The target was the transcription regulator TrmB N-terminal domain-containing protein from unclassified Candidatus Bathyarchaeota.

Target sequence: MLLLNEKNDLATTLKNIQELMSFSEKIFSSGAVSEAFLYFCLHGASTAWVLQCELNMPEATVYRALKRLRAMGVVVPALKVSKVKRSKGGPRPTVWAIDSATPEEVSTALKHHYRMLSPKYRVAEEVAQTILDEFAENGMPPEINYRDIMQQVRELKIPFKGPDIADLAAQYLHERGIKVWR

Starting minibinder: DEELIELLIKAFEKLFKYLKKYFHIKNKIVYKRIFKVYAKKIKKEYKDVPSAAEIDKLVDEQIDEFLKE

Co-folded model of the target and the binder:
């Protein structure tokens, strides 16, 4: 009986492999769709704004990618977590999630959404990412003096107080295992 | 149905090799979630599957082996 199932399952197995390849082509034939898909696989959930910021994509591009992923059944709107308590001002964002996303990941995505609305955080993240790229390129120790962060901030012509940006950048680096000392 | 999971993992090898080479993805969680998304798409056509824990363990071991290279 089991041997007959193995022989009868060959056609089903081939069909499933063909569906995998077609599904893969729908995702990976588009750079925007593939990057959004991989972001959801890593983080579980996101708003459209976070995708625009993190993936450096225009708004229309992000919405087309989300529409594709939703149509494919990859992501759904995560309305369960805070439907009753969405009392924050302004338009409420849709938090999109893959099926395996945890409630914690959905909550983190919403928190990150509001952090990315802050112009100070976006500038600080750019500063911190520049420093991280230098560590990866030059193999430097995972520590940095706060004054070096301030120097990079001062080189930017920004409409924010330098310490505000440097403090946020230091926090970003600390969360990623970089020791920041005075 | 360990054999079915192994056939699915072999079908994924080409895709995962591509993702590692061109997207530089080394995070195991990403590969597990990609597998779960694709398995969910296929699972609609299979009603009789092994326990989730057994599947998860086998997939986890196979992904670890893939990433060791």
């Amino acid at each position: 009986m089991l041997l007959l199932n193995e022989k009868n399952d060959l056609a089903t197995t081939l069909k499933n492999i063909q569906e995998l390849m077609s599904f893969s082509e729908k995702i990976f034939s588009s750079g925007a769709v593939s990057e959004a898909f991989l972001y959801f696989c890593l983080h579980g959930a996101s708003t459209a704004w976070v995708l625009q910021c993190e993936l450096n994509m225009p708004e229309a591009t992000v919405y087309r990618a989300l529409k594709r992923l939703r149509a494919m059944g990859v992501v759904v709107p995560a309305l369960k977590v805070s439907k009753v308590k969405r009392s924050k001002g302004g338009p409420r964002p849709t938090v999109w999630a893959i099926d395996s996303a945890t409630p914690e990941e959905v909550s983190t995505a919403l928190k990150h959404h509001y952090r990315m609305l802050s112009p100070k955080y976006r500038v600080a993240e750019e500063v911190a990412q520049t420093i991280l790229d230098e560590f990866a390129e030059n193999g430097m120790p995972p520590e940095i003096n706060y004054r070096d962060i301030m120097q990079q901030v001062r080189e930017l012509k920004i409409p924010f107080k330098g310490p505000d940006i440097a403090d946020l950048a230091a926090q970003y680096l600390h969360e990623r295992g970089i020791k920041v000392w005075r | 149905d360990e054999e079915l999971i192994e056939l699915l993992i072999k079908a994924f090898e080409k895709l995962f090799k591509y993702l590692k080479k061109y997207f530089h993805i080394k995070n195991k969680i990403v590969y597990k979630r990609i597998f779960k998304v694709y398995a969910k798409k296929i699972k609609k056509e299979y009603k009789d599957v092994p326990s989730a824990a057994e599947i998860d363990k086998l997939v986890d071991e196979q992904i670890d082996e893939f990433l060791k290279e």

All structures were computer models, and all binding outcomes were predictions rather than measurements.

## Trial 1: E45V

E45V had no predicted effect on binding. Glu45, on the binder's second helix, had formed a salt bridge with target Lys15 while lying near the like-charged Glu19. Valine only grazed target Asn16. Losing an attraction and a repulsion together may have evened out. The starting design remained the baseline.

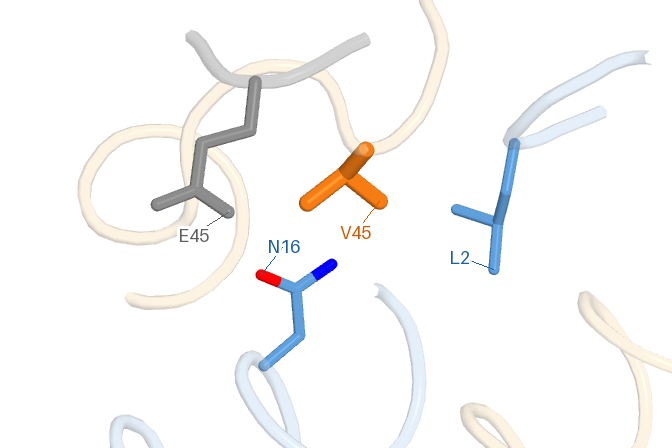
E45V near target Leu2 and Asn16, with the old binder laid onto the new pose (old side chain gray, new orange, target residues blue). In every panel, a dashed line is a polar contact in that particular model; some don't hold up in repeat predictions, and the text doesn't count them.

## Trial 2: L19M

The L19M variant was a worse predicted binder than the baseline and was dropped. Leu19, on the first helix, had rested against target Phe28, whereas the methionine variant could not be placed reliably. Branched leucine may have suited that aromatic ring better than a more flexible chain.

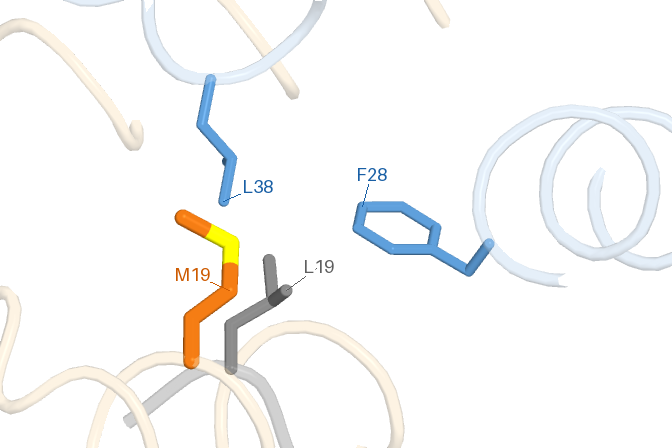
L19M with target Phe28 and Leu38.

## Trial 3: F23Y

With F23Y, predicted binding improved, and the variant became the baseline. Tyrosine kept this first-helix position's contact with target Phe28 and also reached Leu38, which probably gave fuller coverage of the hydrophobic patch. Elsewhere, binder Glu45 no longer lay near target Glu19, and binder Tyr46 stopped packing against Asn16.

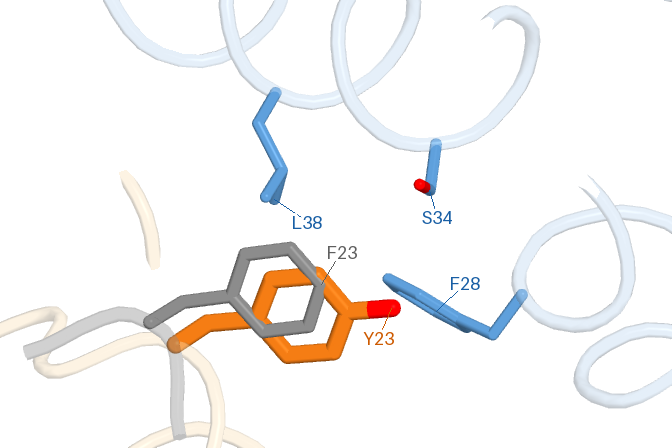
F23Y with target Phe28, Ser34 and Leu38.

## Trial 4: I25L

Carrying I25L, the binder was impaired in modelled binding, so isoleucine stayed. From the loop between the first two helices, Ile25 had nestled against target Leu38, which leucine only brushed. Binder Ala11 also lost contact with target Ile17. Since the two side chains are isomers, shape seemed the likely cause.

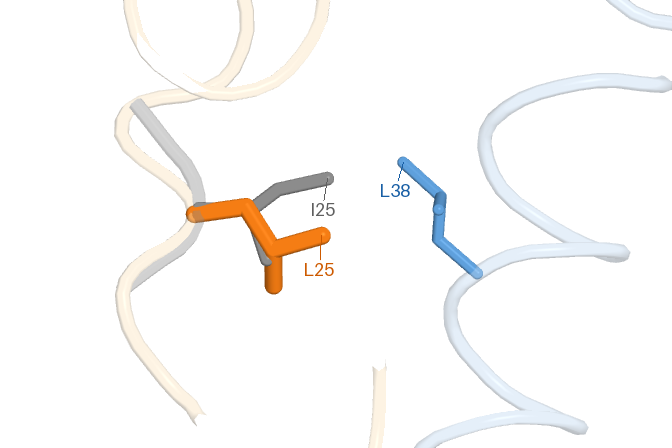
I25L with target Leu38.

## Trial 5: K43R and E45K

The K43R/E45K variant's predicted grip was looser than the baseline's, and it was set aside. On the second helix, Lys43 had made a backbone hydrogen bond to target Asn16, while arginine found no lasting partner. Glu45 had skimmed target Thr12 and Asn16, whereas Lys45 lay against Glu19 and formed a salt bridge with it. That favorable charge pair was not enough, though neither replacement could be blamed alone.

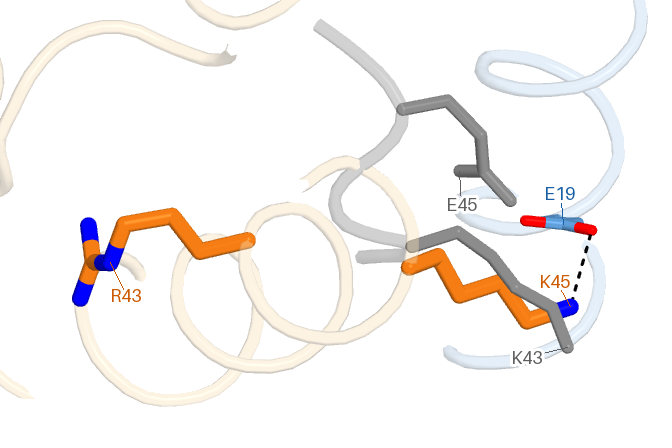
E45K and K43R with target Glu19, the old binder laid onto the new pose.

## Trial 6: R33H and Y38F

The computed outcome of R33H with Y38F was strongly negative, and both were discarded. Arg33, on the second helix, had lain against target Cys41, hydrogen-bonded to its backbone and to Ser100, and formed a salt bridge with Glu105. Tyr38, further along, had covered target Leu20, Phe23 and Ser24, hydrogen-bonding to the serine. The variant had no dependable bound position, and either loss could have been responsible.

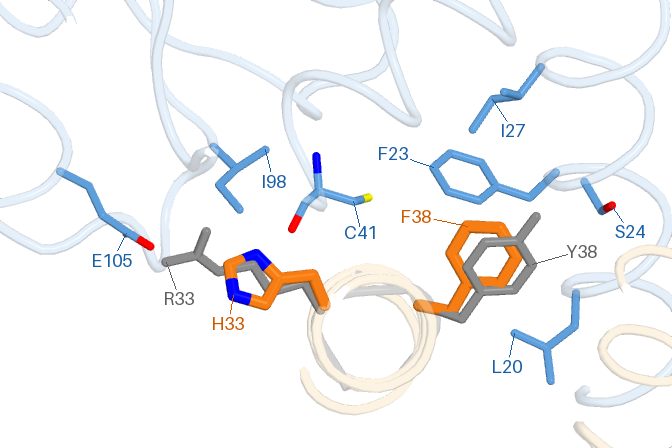
R33H and Y38F with target Leu20, Phe23, Ser24, Ile27, Cys41, Ile98 and Glu105.

## Trial 7: Y38F

Y38F alone made no appreciable difference to predicted binding and was not kept. Phenylalanine gave up the hydrogen bond to target Ser24 but retained tyrosine's packing and added Ile27 and Phe37, perhaps in compensation. This pointed to R33H in the previous trial: histidine is shorter than arginine and usually uncharged, so it probably could not sustain the same polar network.

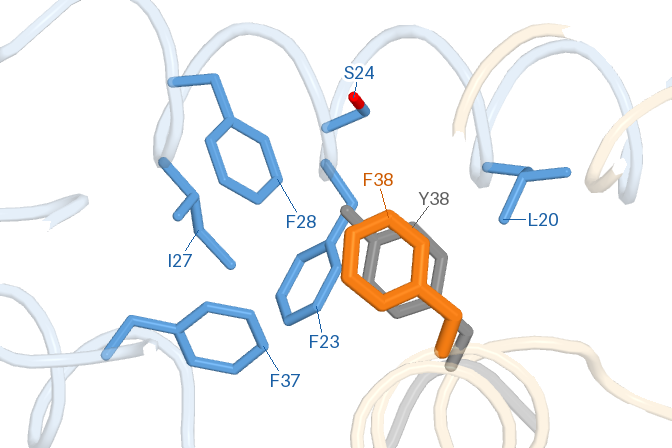
Y38F with target Leu20, Phe23, Ser24, Ile27, Phe28 and Phe37.

## Trial 8: V37A and K40V

The V37A/K40V variant was a far worse predicted binder than the baseline and went no further. On the second helix, Val37 had fitted against target Phe23, Phe37 and Val74, while Lys40 had lightly touched Asp99. The variant's placement was uncertain. Alanine may have left a hydrophobic gap, but losing the positive charge near Asp99 could also have contributed.

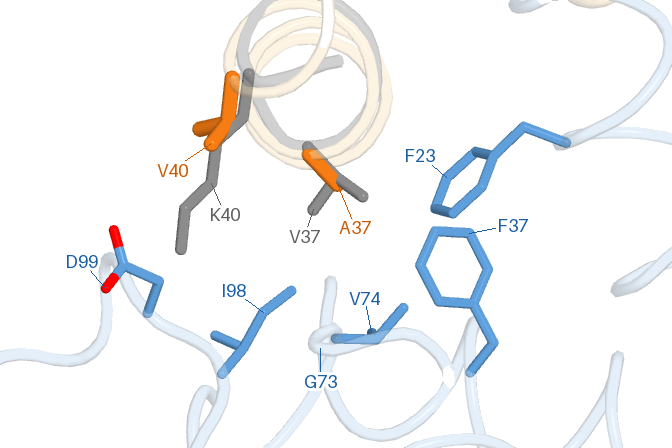
V37A and K40V with target Phe23, Phe37, Gly73, Val74, Ile98 and Asp99.

## Trial 9: I34N

With I34N, predicted binding weakened sharply, so the baseline stood. Ile34, on the second helix, had pressed against target Phe37 and Cys41, and no trustworthy arrangement emerged with asparagine. Its polar amide was presumably a poor substitute for a bulky hydrocarbon against this nonpolar surface.

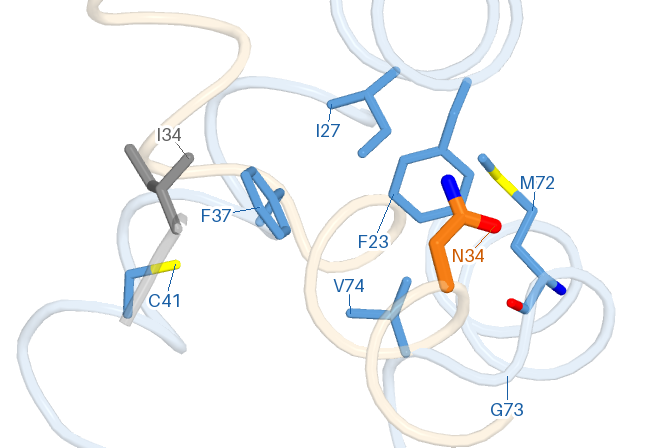
I34N laid onto the earlier design's pose, with target Phe23, Ile27, Phe37, Cys41, Met72, Gly73 and Val74.

## Trial 10: A11F

Carrying A11F, the binder was greatly improved in modelled binding and became the baseline. Ala11, on the first helix, had contacted target Ile17, whereas phenylalanine reached Leu20 and Met21. Binder Leu8 now met Ile17, and binder Leu4 met target Leu10. The ring apparently buried hydrophobic surface that alanine was too small to cover.

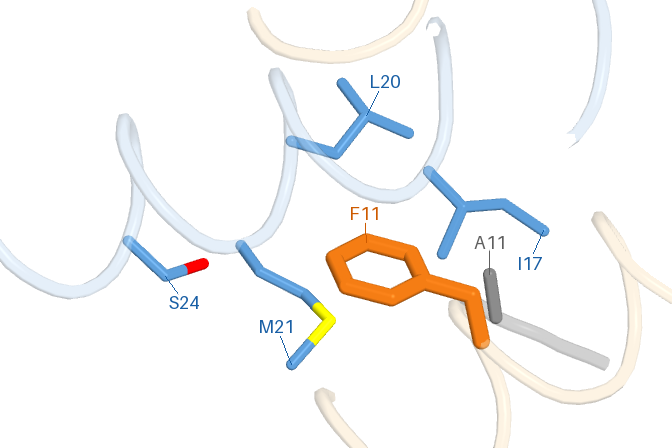
A11F with target Ile17, Leu20, Met21 and Ser24.

## Trial 11: K14Y and I34A

The K14Y/I34A variant's predicted hold was much looser than before, and neither replacement was retained. Position 14, on the first helix, had no persistent target contact as lysine or tyrosine. Ala34 kept target Phe37 but lost Cys41. Binder Leu4 and Leu8 lost their contacts, although others appeared, including binder Tyr18 against target Phe28. Given the asparagine result, removing isoleucine's hydrophobic bulk seemed the likelier cause, but it was not isolated here.

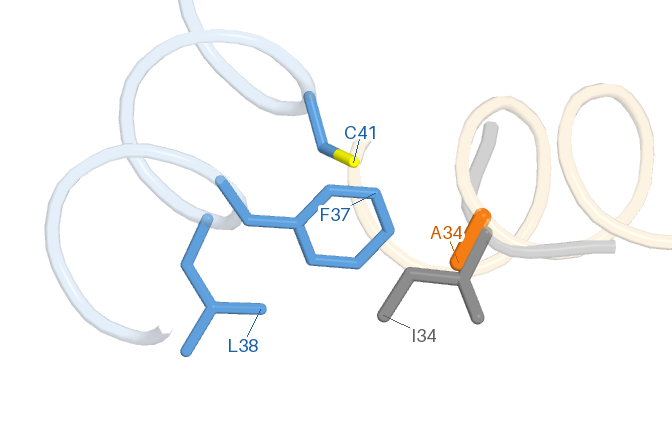
I34A with target Phe37, Leu38 and Cys41.

## Trial 12: E45V and K68S

The computed outcome of E45V with K68S was flat, leaving the baseline unchanged. Glutamate and valine at position 45 both just skimmed target Asp9. Neither lysine nor serine at position 68, on the third helix, engaged the target consistently, so there was probably little to gain or lose.

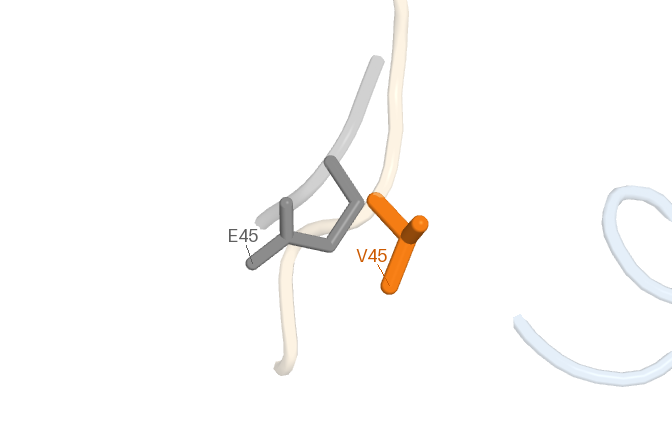
E45V, with no target residue near enough to be drawn.

## Trial 13: E45V and Y46F

E45V with Y46F improved predicted binding, and both entered the baseline. On the second helix, Tyr46 had hydrogen-bonded to target Thr13, whereas Phe46 settled against Asn16, Ile17 and Leu20. Val45 exchanged glutamate's slight touch on Asp9 for packing against Asn16 and Glu19.

Elsewhere, binder Tyr18 met target Phe28, binder Tyr23 hydrogen-bonded to Ser34, and binder Ile34 reached Leu38, while binder Leu4 and Leu8 lost their contacts. Removing the hydroxyl may have let the ring occupy a more hydrophobic site. E45V had been neutral earlier, but Y46F was never tried alone, so the credit belonged to the pair.

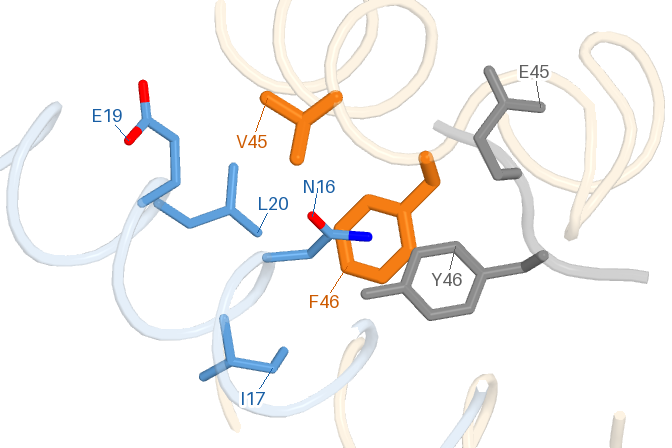
Y46F and E45V with target Asn16, Ile17, Glu19 and Leu20, the old binder laid onto the new pose.

## Trial 14: Y38F

The Y38F variant was about as good a predicted binder as the baseline and was not adopted. Phenylalanine kept contact with target Phe23 and Ser24, lost the hydrogen bond, and added Ile27 and Phe28, while binder Phe46 lost target Leu20. Again, the hydroxyl seemed dispensable.

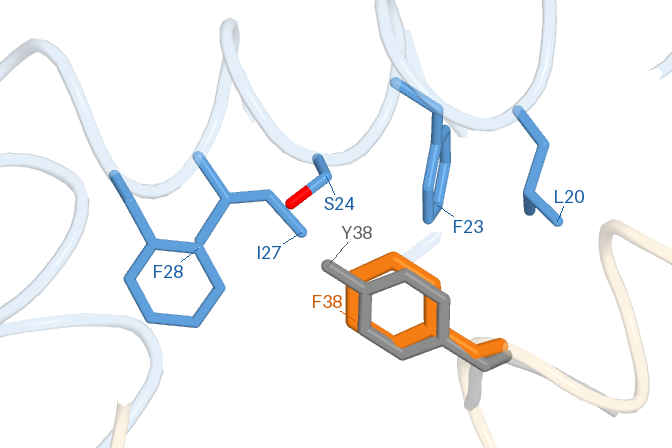
Y38F with target Leu20, Phe23, Ser24, Ile27 and Phe28.

## Trial 15: I29L

With I29L, predicted binding held steady, so isoleucine stayed. Ile29, on the second helix, had grazed target Cys41, and leucine grazed Cys41 and Leu42. Such marginal contacts probably made side-chain shape unimportant.

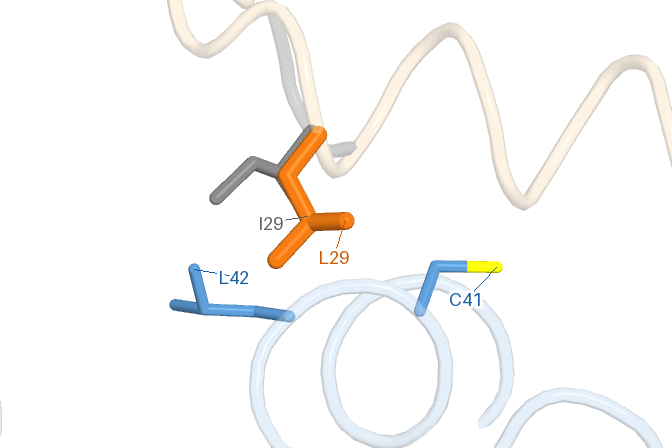
I29L with target Cys41 and Leu42.

## What the predictions favored

The best design, from trial 13, carried A11F, F23Y, E45V and Y46F. Its interface was modelled with confidence, and its predicted binding was far better than the start's.

Final sequence: DEELIELLIKFFEKLFKYLKKYYHIKNKIVYKRIFKVYAKKIKKVFKDVPSAAEIDKLVDEQIDEFLKE

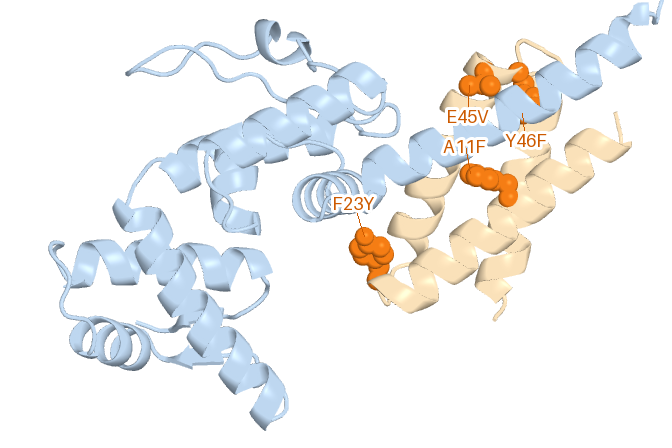
The final complex, with the target pale blue, the binder pale orange and side chains that differ from the start as orange spheres.

The predictions favored broad hydrophobic coverage. Binder Phe11 and Phe46, the latter paired with Val45, covered the target helix around Ile17 and Leu20. Binder Leu19, Tyr23 and Ile25 suited the Phe28 and Leu38 patch. Binder Ile34 and Val37 supplied branched hydrocarbons around target Phe37, and either aromatic tried at position 38 served against target Phe23 and Ser24. The polar contacts that appeared worth preserving were those of a long, positive Arg33 near target Glu105, and possibly Lys40 near Asp99.

The predictions argued against polar or small residues at binder position 34, histidine at 33, shrinking 37 and 40 together, and even conservative swaps such as L19M and I25L. Adding a salt bridge to target Glu19 did not guarantee a gain, and marginal positions such as 29 and 68 appeared to offer little.